Editing a minibinder against a RelE/StbE family toxin

The target is a type II toxin-antitoxin system mRNA interferase toxin of the RelE/StbE family, from Candidatus Shapirobacteria.

Target sequence: MFTLNPSPKFVRQLAKLTKKNNLLKDCISVVLKTMRNDPFFESLKTRKVLITDRSYWSSRVSGDLRIIWNFNQNQIKIINLYNIGGHTGQNKVYK

Starting binder: QEEEEKELAGYTPEERRVVRYIRRIFREYLNSDSDDKFDKGMEIIFEAIDDNPNLGEYADERLQ

Computed backbone of the complex, before any changes:
Amino acid sequence: MFTLNPSPKFVRQLAKLTKKNNLLKDCISVVLKTMRNDPFFESLKTRKVLITDRSYWSSRVSGDLRIIWNFNQNQIKIINLYNIGGHTGQNKVYK
Amino acid sequence: QEEEEKELAGYTPEERRVVRYIRRIFREYLNSDSDDKFDKGMEIIFEAIDDNPNLGEYADERLQ
């Protein structure tokens, strides 16, 4: 199984998005558990994206919400979680 | 360690503490080989989030 390594930015965005939102909390829990087993699992719709000249993986949580991550360069069994948010608006992950 | 301190430079001391606490729950609960510990860890994380209402605030939103 993979080890999840959340950045401080991921934690801040997680807090913003899930505050008093139980349905989203459940969705995120399922996605994180799935990523530990297989971050390319079909339901995650994982795809490569380019953000500010750097390549990332983007996995789907729900609707417009995505998790932005990469493998740790020193330990490939570690998933670095960089960000979580939507495609547009104030929580967008691609800017 | 040093990179984390740079990432947290814009956070209040209370936010830094909560962020570090949540990252510890990832390490000790979510990253275990037990589904029960994973589920407990997520519960702890979401309780910490709900108990800390200023975590995740946009600084720029207050100026808009």
């Amino acid at each position: 199984m993979f080890t999840l390594n959340p950045s401080p930015k991921f934690v801040r965005q997680l807090a913003k998005l899930t505050k008093k939102n139980n349905l989203l909390k459940d969705c995120i829990s399922v996605v994180l558990k799935t990523m530990r087993n297989d971050p390319f699992f079909e339901s995650l719709k994982t795809r490569k994206v380019l953000i500010t000249d750097r390549s990332y993986w983007s996995s789907r949580v729900s609707g417009d919400l995505r998790i932005i991550w990469n493998f740790n360069q020193n330990q490939i069994k570690i998933i670095n979680l960089y960000n979580i948010g939507g495609h547009t608006g104030q929580n967008k992950v691609y800017k | 360690q040093e990179e984390e301190e740079k990432e947290l430079a814009g956070y209040t001391p209370e936010e830094r503490r909560v962020v570090r606490y949540i990252r510890r729950i990832f390490r000790e609960y979510l990253n275990s080989d037990s589904d029960d510990k994973f589920d407990k860890g997520m519960e702890i994380i979401f309780e910490a989030i709900d108990d800390n209402p200023n975590l995740g605030e946009y600084a720029d939103e207050r100026l808009q």

All structures and outcomes described here are computed predictions that have not been checked by measurement.

Round 1. Would glutamate in place of binder Phe26, with tyrosine in place of Gly56, be expected to raise or lower binding? Lower it sharply, the prediction says. Phe26, on helix 2, lies against the target's Leu4, Pro6 and Leu32, whereas glutamate reaches only Pro6. Binder Tyr56 gains contact with target Val11, Arg12 and Ala15, but its neighbour Leu55 loses Ala15. Putting a charge on a hydrophobic patch is a plausible cause, though either edit could contribute. The starting binder remains the parent sequence, the best design so far.

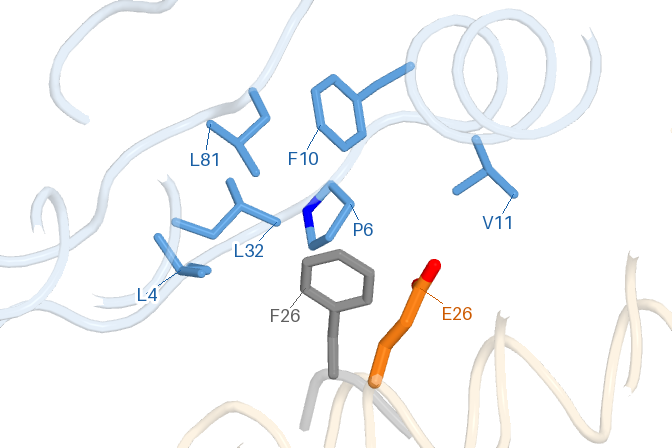
Glutamate (orange) in place of binder Phe26 (gray), with target residues including Leu4, Pro6 and Leu32 in blue. Dashes in these pictures mark polar contacts in a single prediction; only those that persist from model to model count as bonds in the text.

Round 2. Would valine in place of binder Leu8 and asparagine in place of Ile45 strengthen the grip? No, predicted binding stays roughly where it is. The shorter valine still meets target Pro8, and Ile45 has only a glancing contact with target Leu14 to lose. Neither edit is kept.

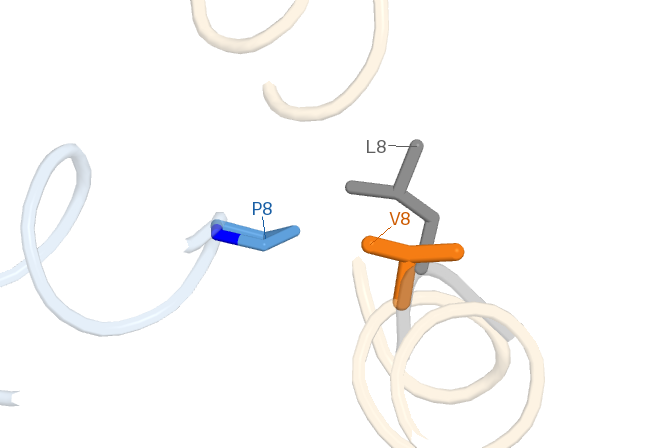
Valine in place of binder Leu8, beside target Pro8.

Round 3. What impact do glutamine in place of binder Asn54 and lysine in place of Ala59 have? Modelled binding strength is essentially unaffected, and both are set aside. Glutamine gives up a faint contact with target Lys19. Lysine brings a positive charge near target Arg12, which alanine only grazes, yet the pair shows no clear penalty.

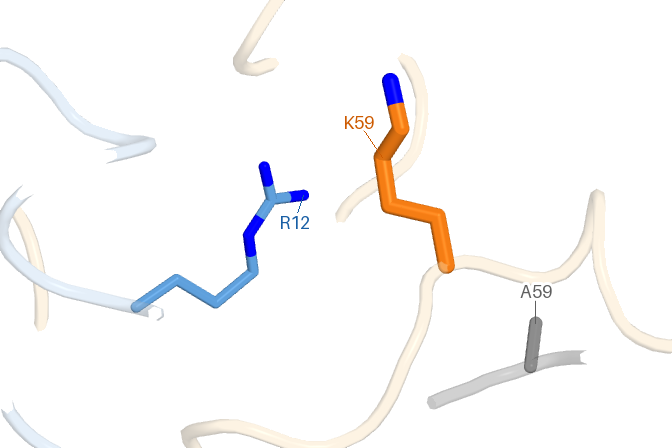
Lysine in place of binder Ala59 near target Arg12, with the earlier binder overlaid on the new pose.

Round 4. Should asparagine in place of binder Glu4 be avoided? No, it boosts predicted binding and enters the parent sequence. Glutamate hardly reaches target Pro8 from helix 1, while asparagine settles against it. An uncharged side chain may suit the nonpolar proline ring better. The gain comes even though binder Arg23 stops resting on target Pro6.

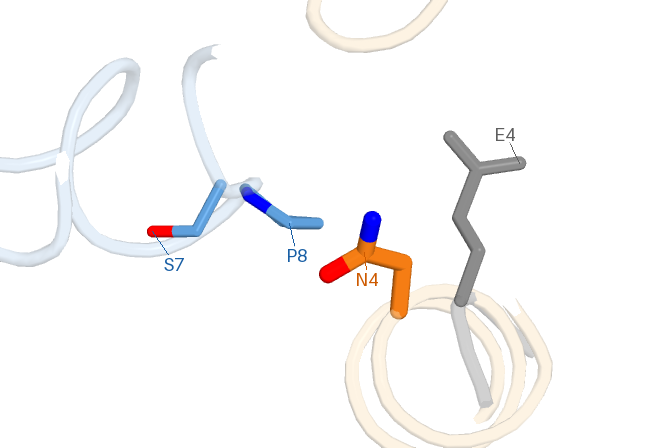
Asparagine in place of binder Glu4, beside target Ser7 and Pro8.

Round 5. Gain, loss or no change from alanine in place of binder Leu30? No real change is predicted, so leucine stays. This position hydrogen-bonds to target Arg36 through its backbone, which alanine does too. That probably explains why the larger side chain is dispensable.

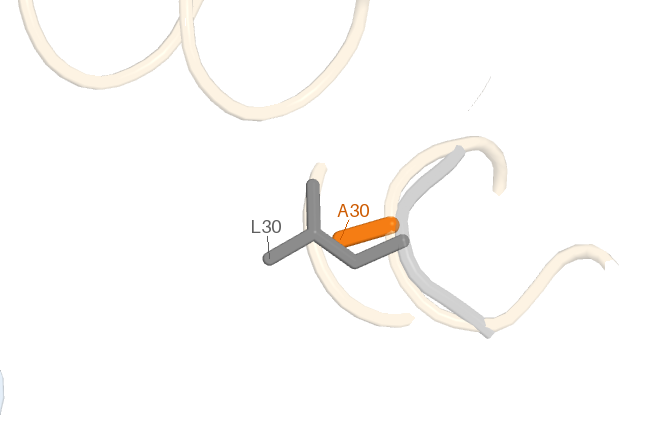
Alanine in place of binder Leu30, with no target residue close enough to draw.

Round 6. How does binding fare with tyrosine in place of binder Asn31 and tryptophan in place of Ile49? It is severely impaired in the model, and both are dropped. Asn31 hydrogen-bonds to the backbone of target Leu4 and, through its own backbone, to target Arg36. Tyrosine loses both bonds, touching only target Thr3. On helix 3, tryptophan keeps target Ala15 but trades Leu14 and Lys19 for Val11. Either ring may be too bulky for its site.

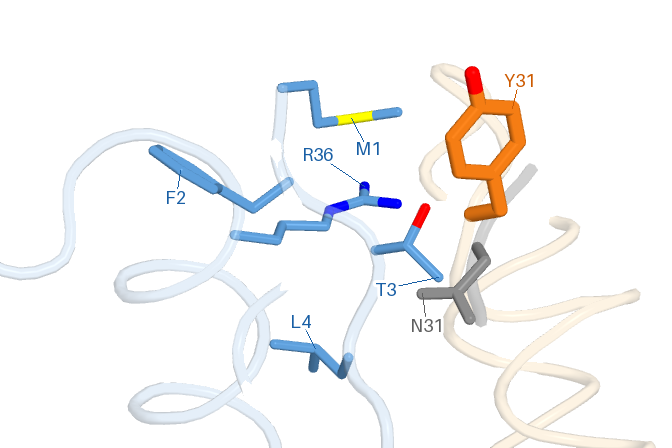
Tyrosine in place of binder Asn31, near target Thr3, Leu4 and Arg36.

Round 7. Relative to the parent sequence, would isoleucine in place of Asn4 raise or lower binding? Neither; binding is expected to stay about level, and asparagine remains. Both side chains rest on target Pro8, suggesting that this contact does not need asparagine's amide.

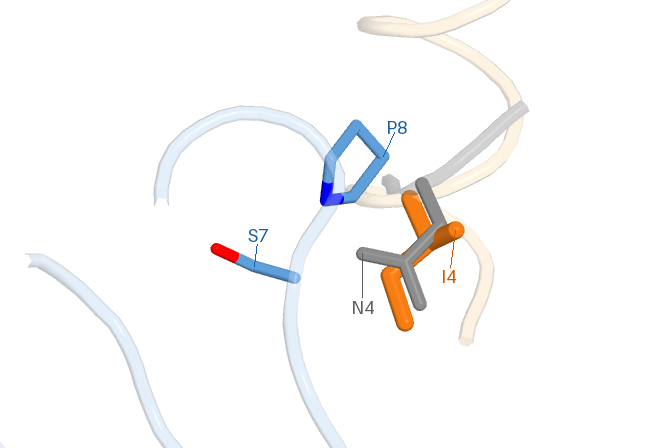
Isoleucine in place of binder Asn4, beside target Ser7 and Pro8.

Round 8. Would phenylalanine in place of binder Ile22 tighten the hold on the target? No, the computed hold is much the same, and the edit is not kept. Both hydrophobic residues cover target Val11. Helix 3 gains contacts with target Lys19 and Lys20 while helix 1 loses some with target Pro8 and Lys9, shifts that may cancel out.

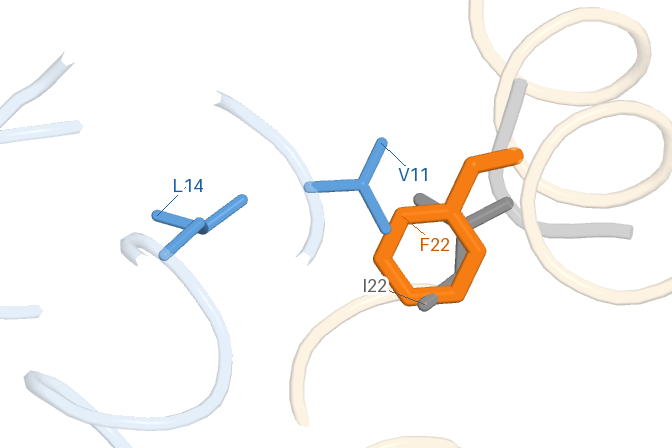
Phenylalanine in place of binder Ile22, near target Val11 and Leu14.

Round 9. What does aspartate in place of binder Ser34 do to binding strength? Very little is predicted, so serine stays. Neither residue makes lasting contact with the target from this loop. Binder Asn31 loses its backbone hydrogen bond to target Arg36, at no evident cost.

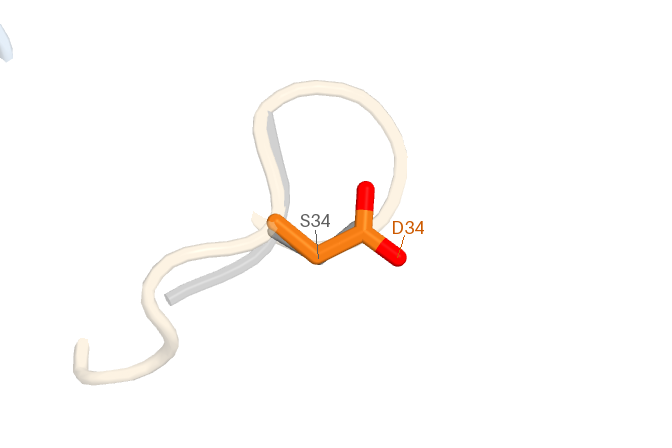
Aspartate in place of binder Ser34, with no target residue near enough to show.

Round 10. Should glutamate in place of binder Asp33 be avoided? Not necessarily; it is neutral in the model, though not adopted. Aspartate brushes target Arg36 and glutamate brushes target Met1, so the loop keeps its charge and exchanges one marginal contact for another.

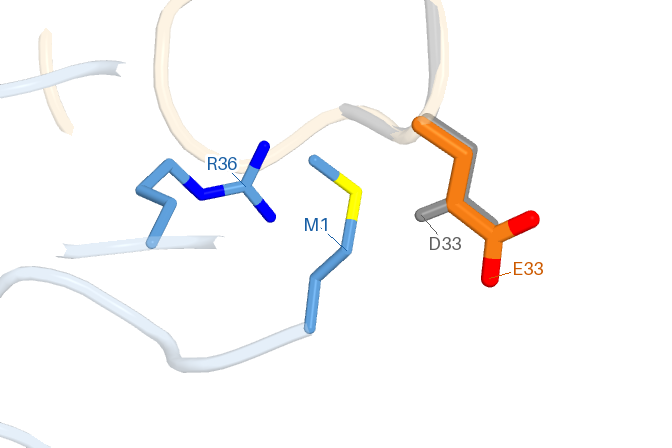
Glutamate in place of binder Asp33, with target Met1 and Arg36.

Round 11. Gain, loss or no change from asparagine in place of binder Leu30 and alanine in place of Phe46? No appreciable change is computed, and the parent sequence stands. Asparagine preserves the backbone bond to target Arg36. Alanine loses the ring's contact with target Thr18 but still meets Lys25. New contacts, including a salt bridge from binder Asp60 to target Lys16, may compensate.

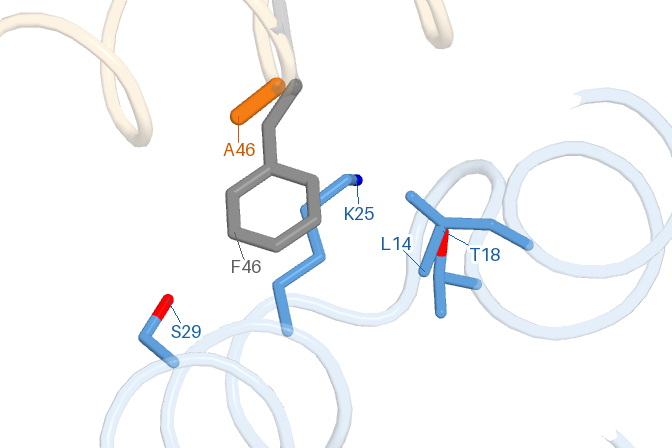
Alanine in place of binder Phe46, near target Thr18 and Lys25.

Round 12. What is the binding outcome of aspartate in place of binder Glu7? Predicted binding is impaired, so glutamate stays. In the parent sequence it lies along target Pro8 and Lys9 and hydrogen-bonds to the Lys9 backbone. Aspartate holds none of these contacts. It has the same charge but is one carbon shorter, so reach appears to matter here.

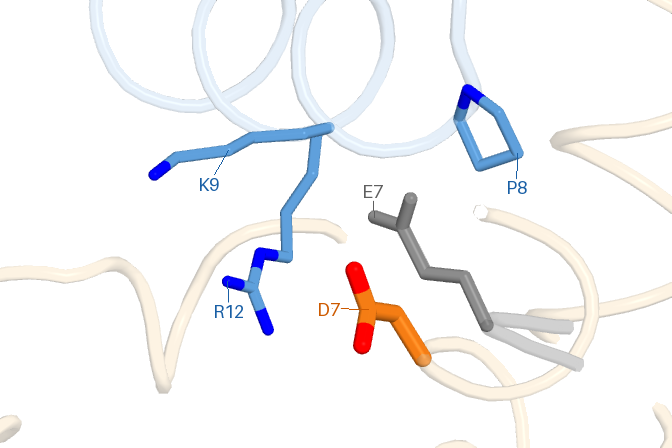
Aspartate in place of binder Glu7, with target Pro8, Lys9 and Arg12.

Round 13. Would tyrosine in place of binder Phe46 be expected to raise or lower binding? Neither, most likely, and it is not carried forward. Tyrosine keeps the ring's contacts with target Thr18 and Lys25 and adds a hydrogen bond to the Lys25 backbone. That bond may only repay the cost of taking the hydroxyl out of water.

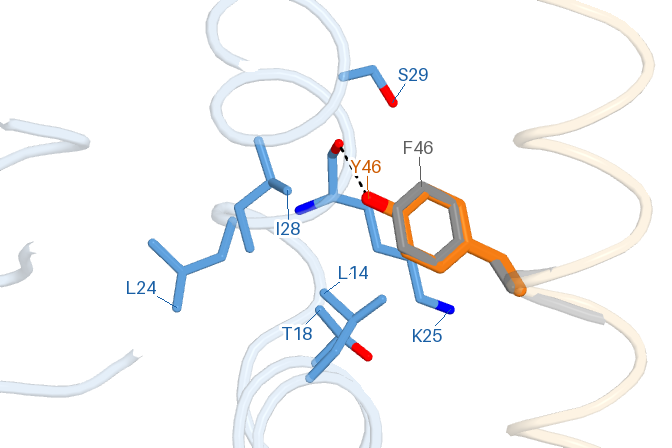
Tyrosine in place of binder Phe46, among target residues including Thr18 and Lys25.

Round 14. Would lysine in place of binder Glu61 strengthen the grip? No, modelled binding hardly moves, and glutamate remains. Neither residue engages the target from this spot on helix 4, which probably explains why reversing the charge matters so little.

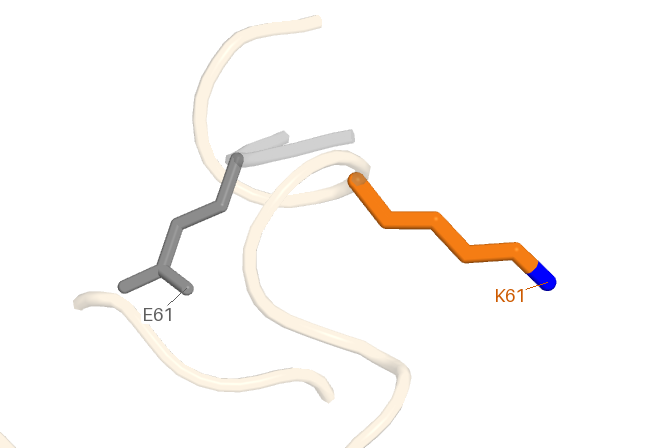
Lysine in place of binder Glu61, with the earlier binder overlaid on the new pose and no target residue in range.

Round 15. How do glutamate in place of binder Leu30 and aspartate in place of Asn31 affect binding strength? It is predicted to decrease, and both are discarded. Aspartate only skims target Thr3, losing asparagine's hydrogen bonds to target Leu4 and Arg36. Glutamate keeps its position's Arg36 bond and takes over the Thr3 and Leu4 contacts, apparently without making up the loss. Adjacent negative charges may suit this site poorly, but the two edits' effects cannot be separated.

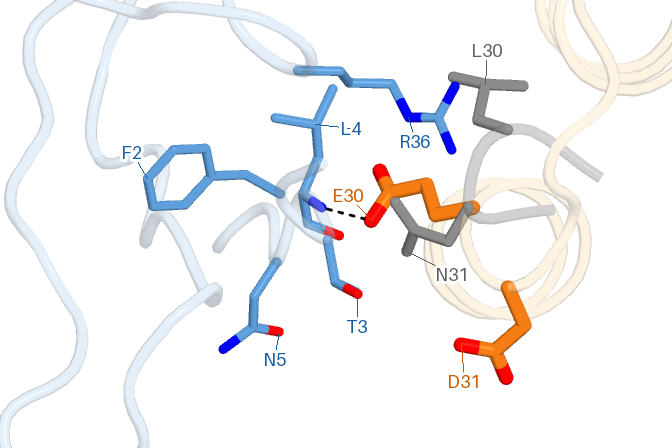
Glutamate and aspartate in place of binder Leu30 and Asn31, near target Thr3, Leu4 and Arg36.

Round 16. Should asparagine in place of binder Gln1, with methionine in place of Arg23, be avoided? No, the pair boosts predicted binding and joins the parent sequence. Position 1 has no lasting target contact before or after. On helix 2, methionine gives up arginine's hydrogen bond to the target's Pro6 backbone but stays against Pro8. A nonpolar side chain may be a better neighbour for these prolines, although neither edit is tested alone.

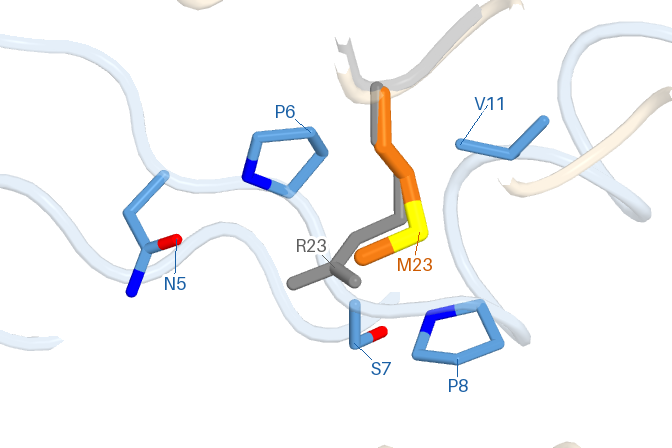
Methionine in place of binder Arg23, near target Pro6, Pro8 and Val11.

Round 17. Gain, loss or no change from methionine in place of binder Ile22? A predicted loss, so isoleucine stays. Both touch target Val11, and contacts even grow nearby: binder Met23 reaches target Ser7 and Val11, and binder Phe26 reaches target Leu81. The contacts do not explain this result.

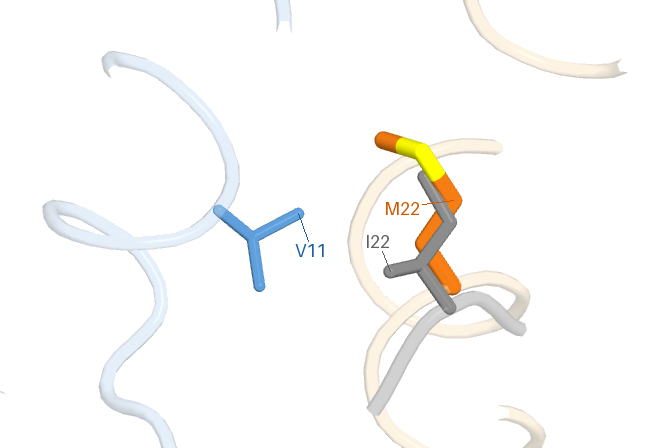
Methionine in place of binder Ile22, beside target Val11.

The best design overall comes from round 16 and carries asparagine in place of Gln1, asparagine in place of Glu4 and methionine in place of Arg23. It is predicted to bind better than the starting binder, and its interface is modelled with confidence.

Final binder: NEENEKELAGYTPEERRVVRYIMRIFREYLNSDSDDKFDKGMEIIFEAIDDNPNLGEYADERLQ

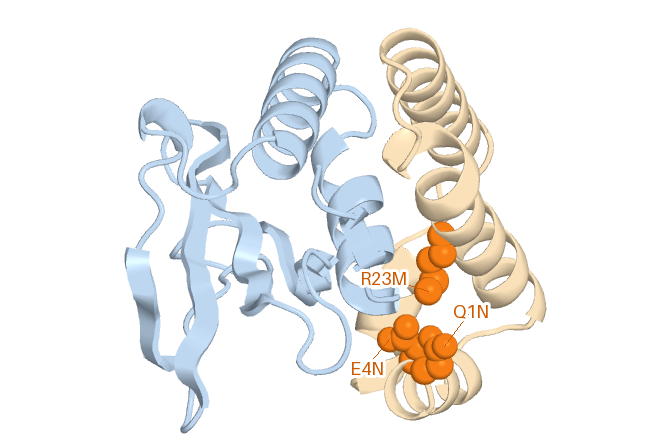
The final complex, with the target pale blue, the binder pale orange and the side chains that differ from the start as orange spheres.

What does this target want from a binder? The predictions favor uncharged side chains at binder positions 4 and 23, against target Pro8: asparagine or isoleucine at 4, and probably methionine at 23. They favor glutamate's reach at binder position 7, and isoleucine or phenylalanine at 22 against target Val11. Paired edits also suggest keeping the binder's aromatic Phe26 on target Leu4, Pro6 and Leu32, its small, neutral Asn31 at the target's Leu4 backbone, and its aliphatic Ile49 on target Leu14, Ala15 and Lys19. The model also places binder Phe38 and Met42 on target Leu32, with salt bridges from binder Asp39 and Asp50 to target Lys33 and Lys25, though no edit tests these.

Binder position 30 contributes through its backbone and tolerates alanine or asparagine, while edits at the fringe of the interface mostly change little. The predictions argue against aspartate at binder position 7 and methionine at 22 and, less certainly, against a charge at 26, adjacent acids at 30 and 31, and bulky rings at 31 and 49.